The target was the iron-sulfur cluster assembly protein CyaY from Alteromonadales: MQDHEYHEIAEATIWAIEAAFENTGIDIDSECDGDMLEITFPNRTVMVINKQPPLQQIWVATKFNGHHFEYRDGQWIDNRTGAELWQLLTESGSKQAEQDLTLDAQS

The starting design was an 81-residue minibinder: NKKKKKKELEKEVEKMMEEIYEKLKELKKYLSEEDFNGLATFVTRVFRDALANNDDPEIILEILENMKELLDEIEKKLEKQ

Backbone model:
């Protein structure tokens, strides 16, 4: 993937994540500049999502672990577990928000 | 016994943090200024947030080990250049 294509796709993805969390109606604080998104949940725990251009990855650091996502066939896939990005965000986001969430790219 | 294990894990966390910073410095010569600054900011942010998220050094250590694996992956890719 060309470098400019990576940046465009990764930045769009990161902004979509911020928008999806806002659309939940949960009282979160977010800081997003397209390169990095930091979400502070009501219980004061934090999640960080950021670009990793050297590997053309998106990285997510949750309260519980770190995850390395590679872009494969239109999806971001964890290169260790095979988990899809929005599935991970839903699982970890629900735990950190302490309520059931559904997060997806179509918000 | 739990207090002793916790103190040992806290030492391991400190050692891992030092190793991660040393690896980050080594990567500087392979990365553009922009990529290095982004990586360094991320590393610092993840350390801060891991400490804020958890009092349990075992969980913190798992997050740091994942971070070290990232840096190793970057190094392996760049050494092939």
């Amino acid at each position: 993937m060309q470098d400019h294509e990576y940046h465009e796709i990764a930045e769009a993805t990161i902004w979509a994540i911020e928008a999806a969390f806002e659309n939940t109606g949960i009282d979160i604080d977010s800081e997003c500049d397209g390169d990095m998104l930091e979400i502070t949940f009501p219980n004061r725990t934090v999640m960080v999502i950021n670009k990793q251009p050297p590997l053309q990855q998106i990285w997510v650091a949750t309260k519980f672990n770190g995850h390395h996502f590679e872009y494969r066939d239109g999806q971001w896939i964890d290169n260790r577990t095979g988990a899809e990005l929005w599935q991970l965000l839903t699982e970890s986001g629900s735990k950190q928000a302490e309520q059931d969430l559904t997060l997806d790219a179509q918000s | 016994n739990k207090k002793k294990k916790k103190k040992e894990l806290e030492k391991e966390v400190e050692k891992m943090m030092e190793e991660i910073y040393e690896k980050l410095k080594e990567l500087k010569k392979y990365l553009s200024e922009e990529d290095f600054n982004g990586l360094a900011t991320f590393v610092t942010r993840v350390f801060r947030d891991a400490l804020a998220n958890n009092d349990d050094p075992e969980i913190i250590l798992e997050i740091l080990e994942n971070m070290k694996e990232l840096l190793d992956e970057i190094e392996k890719k760049l050494e092939k250049q």

The site lay across the target's strands, where M36, V46 and W59 offered nonpolar surface. It was bordered by the target's helical P54 and L55, its K63–H68 segment, and its charged E38 and R80. All structures and binding effects described here were computed, not measured. Below, residues belong to the binder unless assigned to the target.

The first variant combined M67L and I74M in helix 3, where M67 had contacted target W59, and I74 target P54 and L55. The predicted effect, judged against the parent sequence (the best design so far), was reduced binding. L67 lost steady contact, while M74 reached target Q52 and W59. The binder shifted, suggesting disturbed packing around the tryptophan.

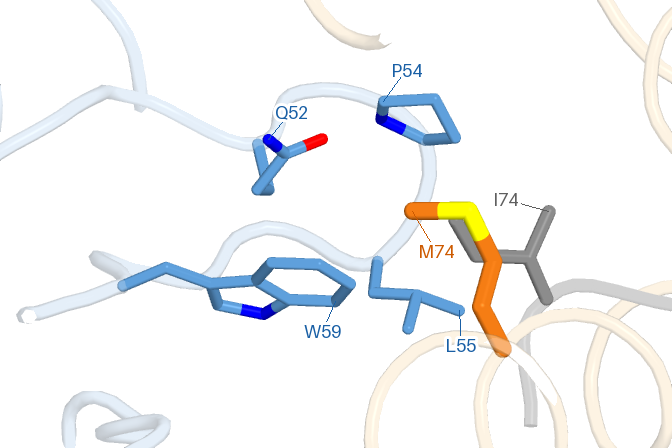
I74M beside target Q52, P54, L55 and W59, with the old side chain gray, the new orange and target residues blue. Each close-up shows one of several predicted models, with close polar atoms joined by dashes; only those that persist from model to model count as bonds in the text.

R45A, I63T and E69N replaced residues that had, respectively, paired with target E38, rested against target F64 and N65, and paired with target R80. Together they were predicted to be detrimental. Both salt bridges vanished and T63 only grazed the surface; any of these losses could have contributed.

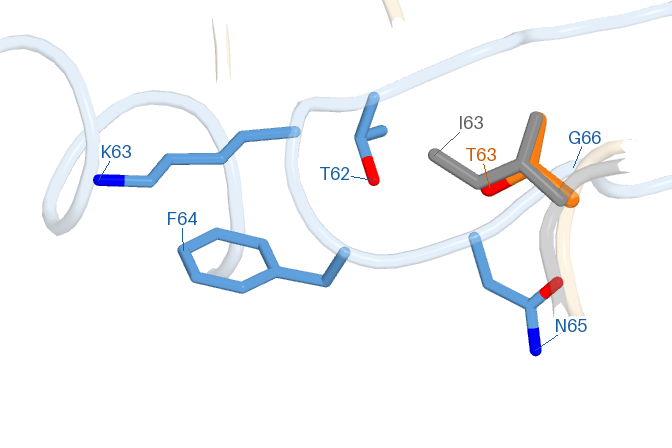
I63T beside target residues T62 to G66.

R45Y revisited the arginine, alongside E73L, whose glutamate had touched target L55 and hydrogen-bonded to target Q57 and N79. The binder was expected to hold on more loosely than the parent sequence. Both replacements retained some packing, which apparently could not offset the lost polar bonds.

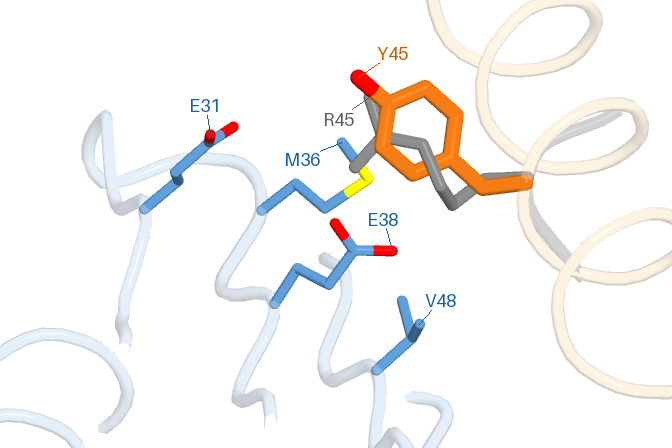
R45Y beside target E31, M36, E38 and V48.

I59G and E62N altered helix 3 residues that had merely brushed the target's K63–N65 stretch. This variant was computed to be a far better binder and became the parent sequence. N62 hydrogen-bonded to the backbone of target F64, and D55 gained a salt bridge with target K63, although R48 lost its bridge to target E38. Removing bulk and charge may have let the binder settle against this loop.

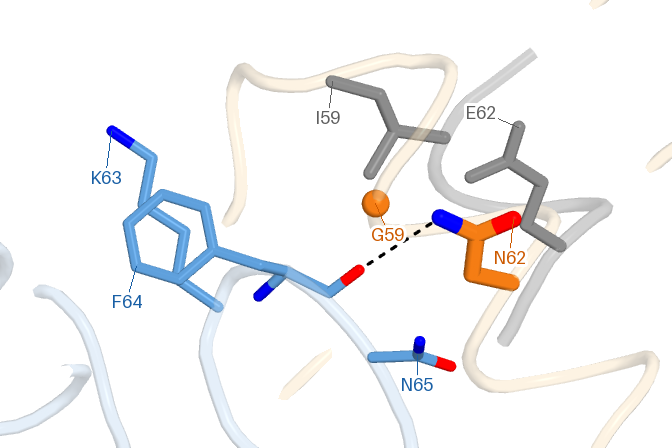
E62N and I59G beside target K63, F64 and N65.

F42L and A50M followed in helix 2, where F42 had contacted target N50, Q52 and W59, and A50 had scarcely reached the strands. The modelled effect was an improvement, and both were carried forward. L42 lay against target M36, N50 and W59, while M50 extended to target V46, A61 and T62, plausibly filling space that alanine had left empty.

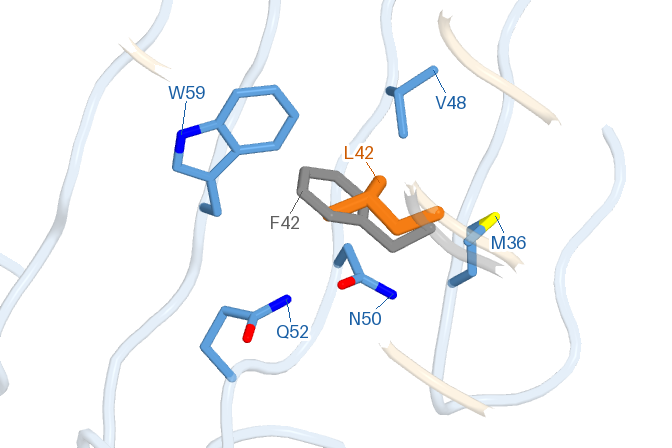
F42L among target M36, V48, N50, Q52 and W59.

N62S, N66I and M67E replaced the asparagines bonded to the backbone at target F64 and G66, and the methionine on target W59. They were predicted to be strongly detrimental, and no reliable binding arrangement emerged. Isoleucine cannot form side-chain hydrogen bonds, and glutamate probably suited the aromatic surface poorly.

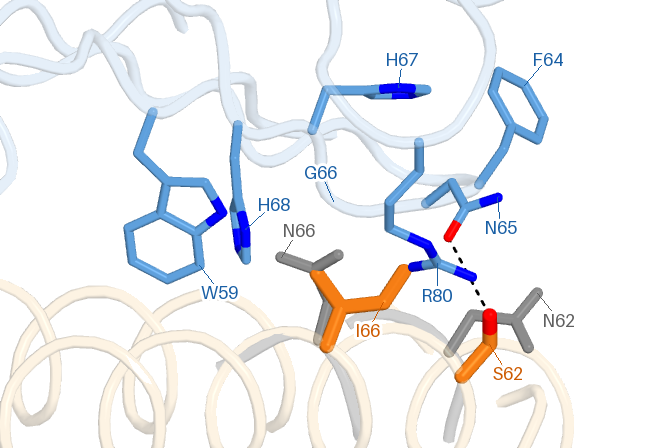
N66I and N62S near target W59, F64, G66 and H68.

D35E changed a residue touching target P54, while L42F restored phenylalanine over the strands. The expected hold was looser than that of the parent sequence. E35 made no steady contact and F42 missed target M36, so either mutation could have been responsible.

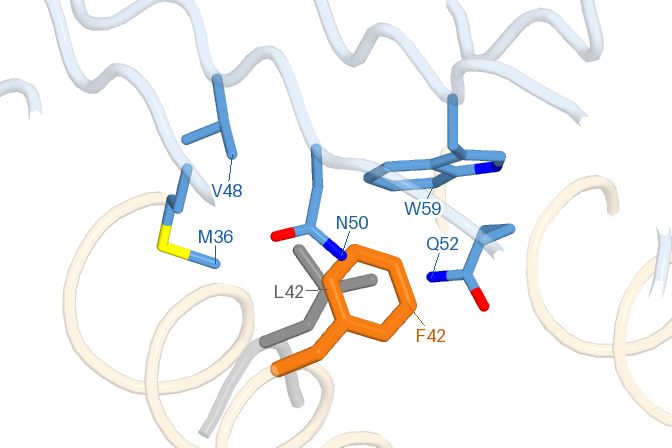
L42F among target M36, V48, N50, Q52 and W59.

N53Q, N54K and I74S altered a marginal loop contact, a hydrogen bond to the backbone of target K63, and packing against target P54 and L55. The variant was computed to be a far worse binder and could not be placed with confidence. Weakening both ends of the interface at once was a possible cause.

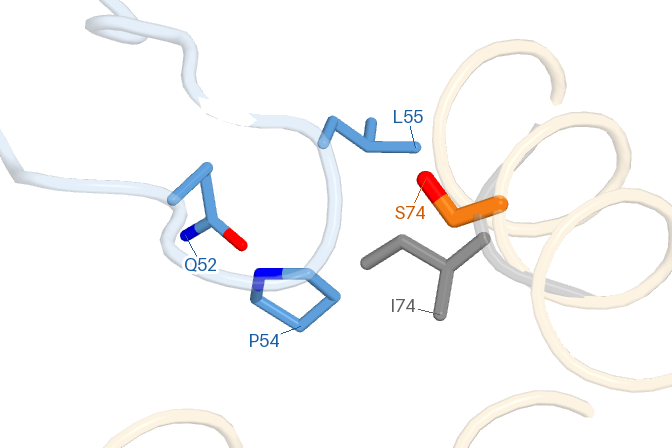
I74S near target Q52, P54 and L55, with the variant laid onto the parent sequence's pose.

I63V shortened a side chain on target N65, and E73M replaced a glutamate by then bonded to target Q57, H68 and R80. The predicted effect was neutral, and neither was retained. V63 preserved its contact and M73 rested on target L55 and H68. Packing, with relief of repulsion from target E70, may have balanced the lost bonds.

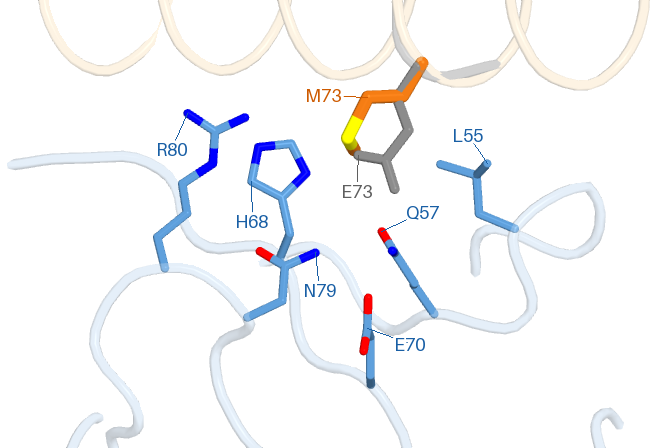
E73M near target L55, Q57, H68, E70 and R80.

N62P and E69L removed the partners of target F64 and R80. The pair was modelled as detrimental to binding. P62 still touched target N65 but could not donate a hydrogen bond, and the salt bridges to target R80 and K63 disappeared, which together probably explained the decline.

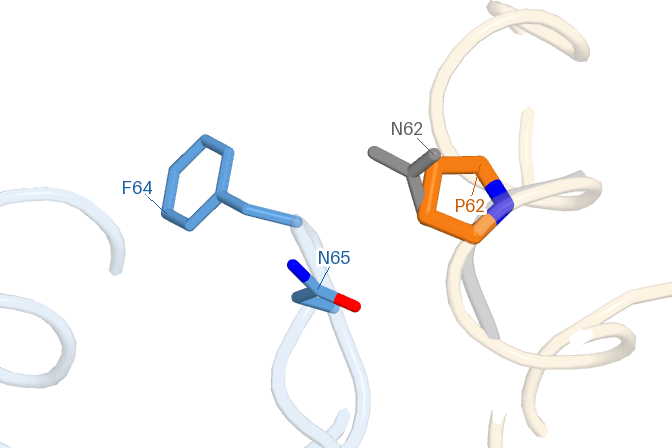
N62P beside target F64 and N65.

D49N neutralized a charge near target E38, while E73P replaced the glutamate bridging to target R80. The binder was expected to hold on far more loosely. N49 touched target V46 and P73 kept only target L55, while M50 lost packing. Proline may have distorted helix 3, masking any benefit from reduced repulsion.

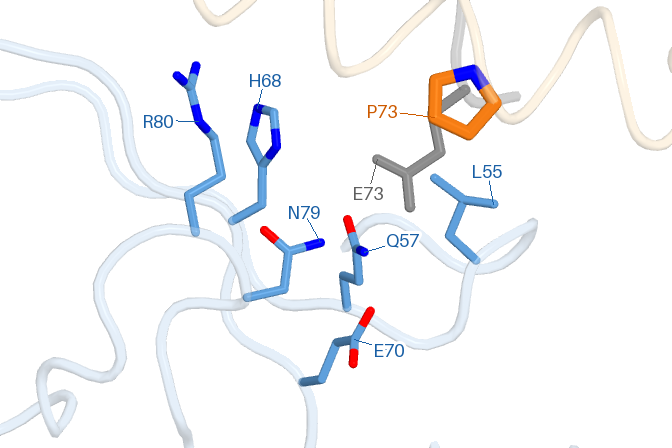
E73P near target L55, Q57, H68 and R80.

I63Q and L70S made two nonpolar residues polar: I63 had touched target N65, and L70 target Q52, W59 and H68. This variant was a far worse binder in the prediction. Q63 hydrogen-bonded to the backbone of target T62, and S70 to target H68, but these bonds apparently could not replace hydrophobic bulk.

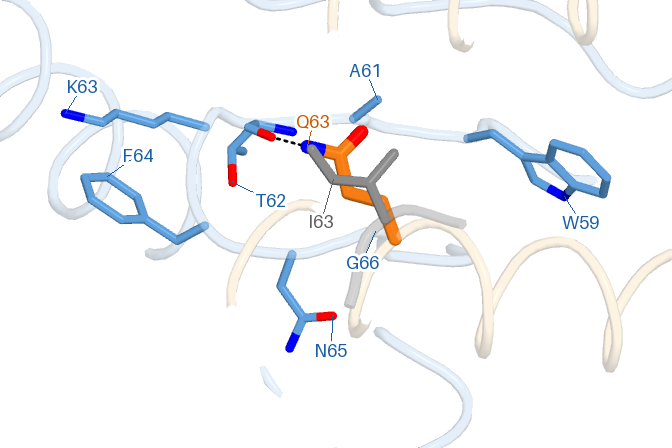
I63Q near target W59, T62, F64 and N65.

M50Y, N54Y and E73W put aromatic rings at positions that had engaged the target's strands, K63 backbone and L55, respectively. The computed effect was a large reduction in binding. The binder adopted a different pose, with Y54 on target P53 and neither Y50 nor W73 in steady contact, suggesting that the original arrangement could not accommodate all the rings.

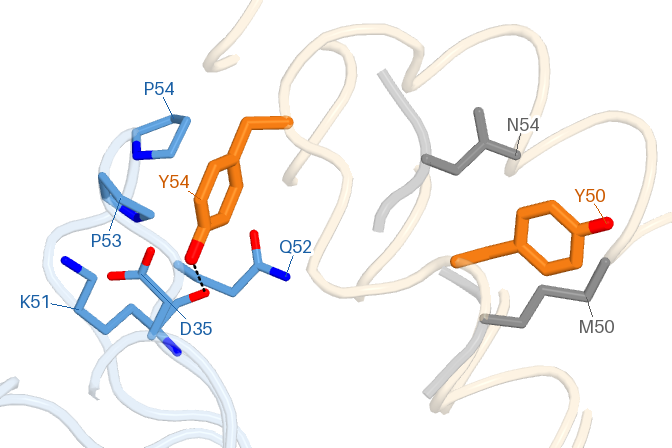
M50Y and N54Y near target D35, K51 and P53, with the old binder laid onto the new pose.

V46F enlarged a valine resting on target W59, and N54W replaced the asparagine bonded to target K63. They were predicted to be detrimental. F46 only skimmed target A61, W54 found no steady partner, and M50 lost its packing, perhaps because the added bulk held helix 2 away.

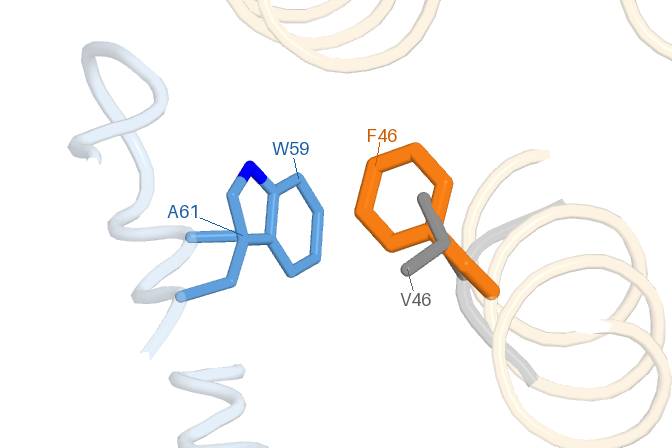
V46F beside target W59 and A61.

L42M, E69D and E73Q conservatively changed the leucine on target M36, N50 and W59 and both glutamates paired with target R80. The expected hold was about as tight as before, and the parent sequence stood. M42 kept the same partners and D69 the salt bridge, which probably sufficed although Q73 touched only target L55.

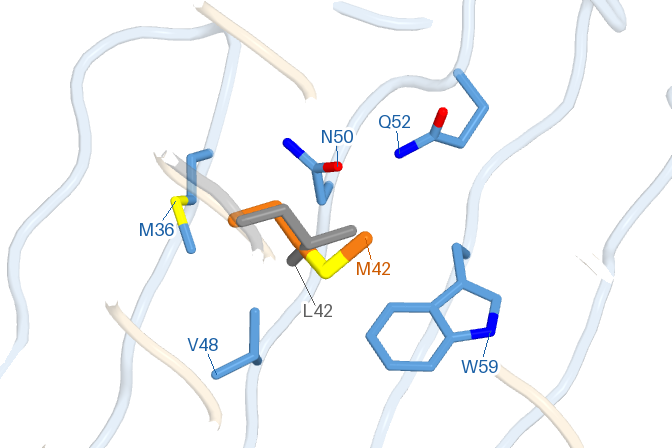
L42M among target M36, V48, N50, Q52 and W59.

N66S, K77E and L78M lay in helix 3. N66 had hydrogen-bonded to target W59, G66 and H68, and K77 to the backbone of target P54; L78 had lacked steady contact. The variant was modelled as a better binder and became the parent sequence. S66 kept those bonds with a smaller side chain, E77 touched only target L55, and M78 grazed target P54. These contacts did not explain the gain.

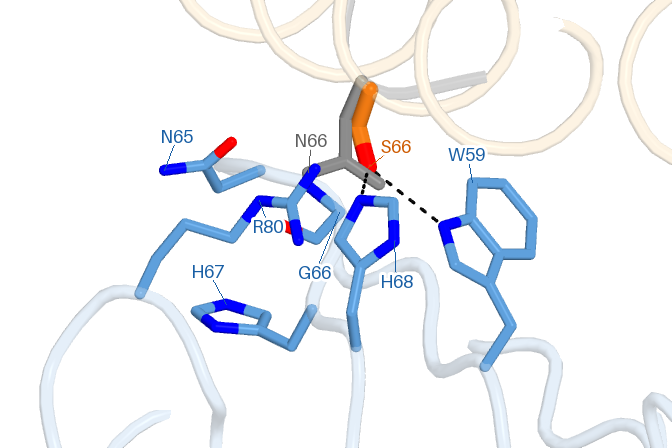
N66S near target W59, N65, G66 and H68.

E73M and E77K replaced two glutamates lying against target L55, the former also paired with target R80. The predicted effect was neutral, and neither was kept. M73 added packing against target H68 and K77 regained its bond to target P54, possibly offsetting the lost salt bridge.

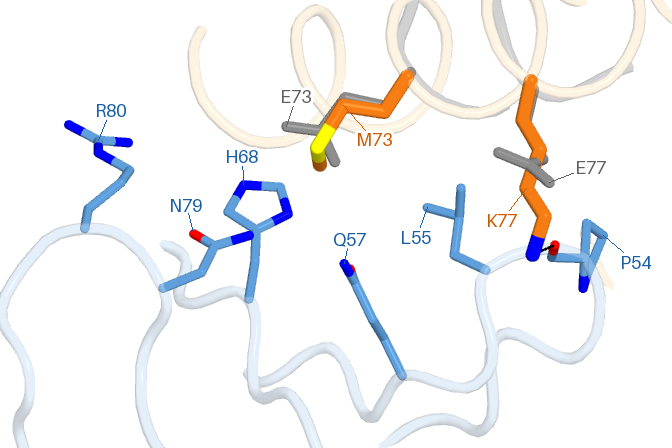
E73M and E77K near target P54, L55, H68 and R80.

The best design overall carried F42L, A50M, I59G, E62N, N66S, K77E and L78M. Its interface was modelled with confidence, and it was predicted to bind far better than the starting design: NKKKKKKELEKEVEKMMEEIYEKLKELKKYLSEEDFNGLATLVTRVFRDMLANNDDPEGILNILESMKELLDEIEKEMEKQ

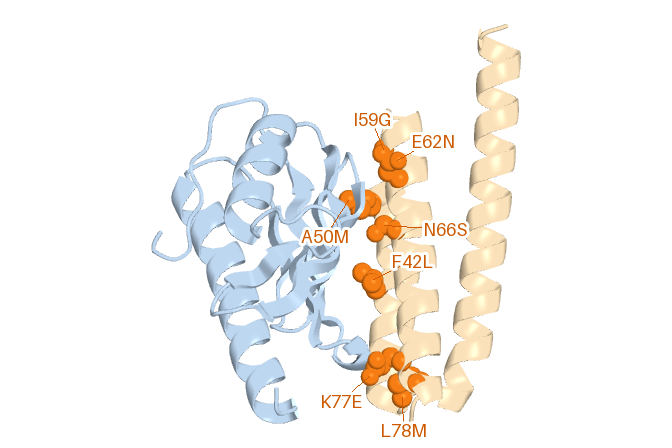
The final complex, with the target pale blue, the binder pale orange and side chains differing from the start as orange spheres.

The predictions favored nonpolar, nonaromatic side chains over the target's strands: leucine or methionine at 42, with V46, M67 and L70, around target W59, and M50 reaching target V46 and A61. I74 covered target P54 and L55. Along the target's K63–G66 backbone they favored compact hydrogen-bonding residues, namely N54, N62 (introduced together with G59) and serine or asparagine at 66. At the rim they favored complementary charges: R45 for target E31 and E38, D55 for target K63, and an acid at 69 for target R80. Positions 73 and 77 appeared more tolerant. The predictions disfavored combinations placing aromatic rings at 46, 50 or 54, proline in helix 3, or polar residues at 67, 70 or 74, although no mutation was tested alone.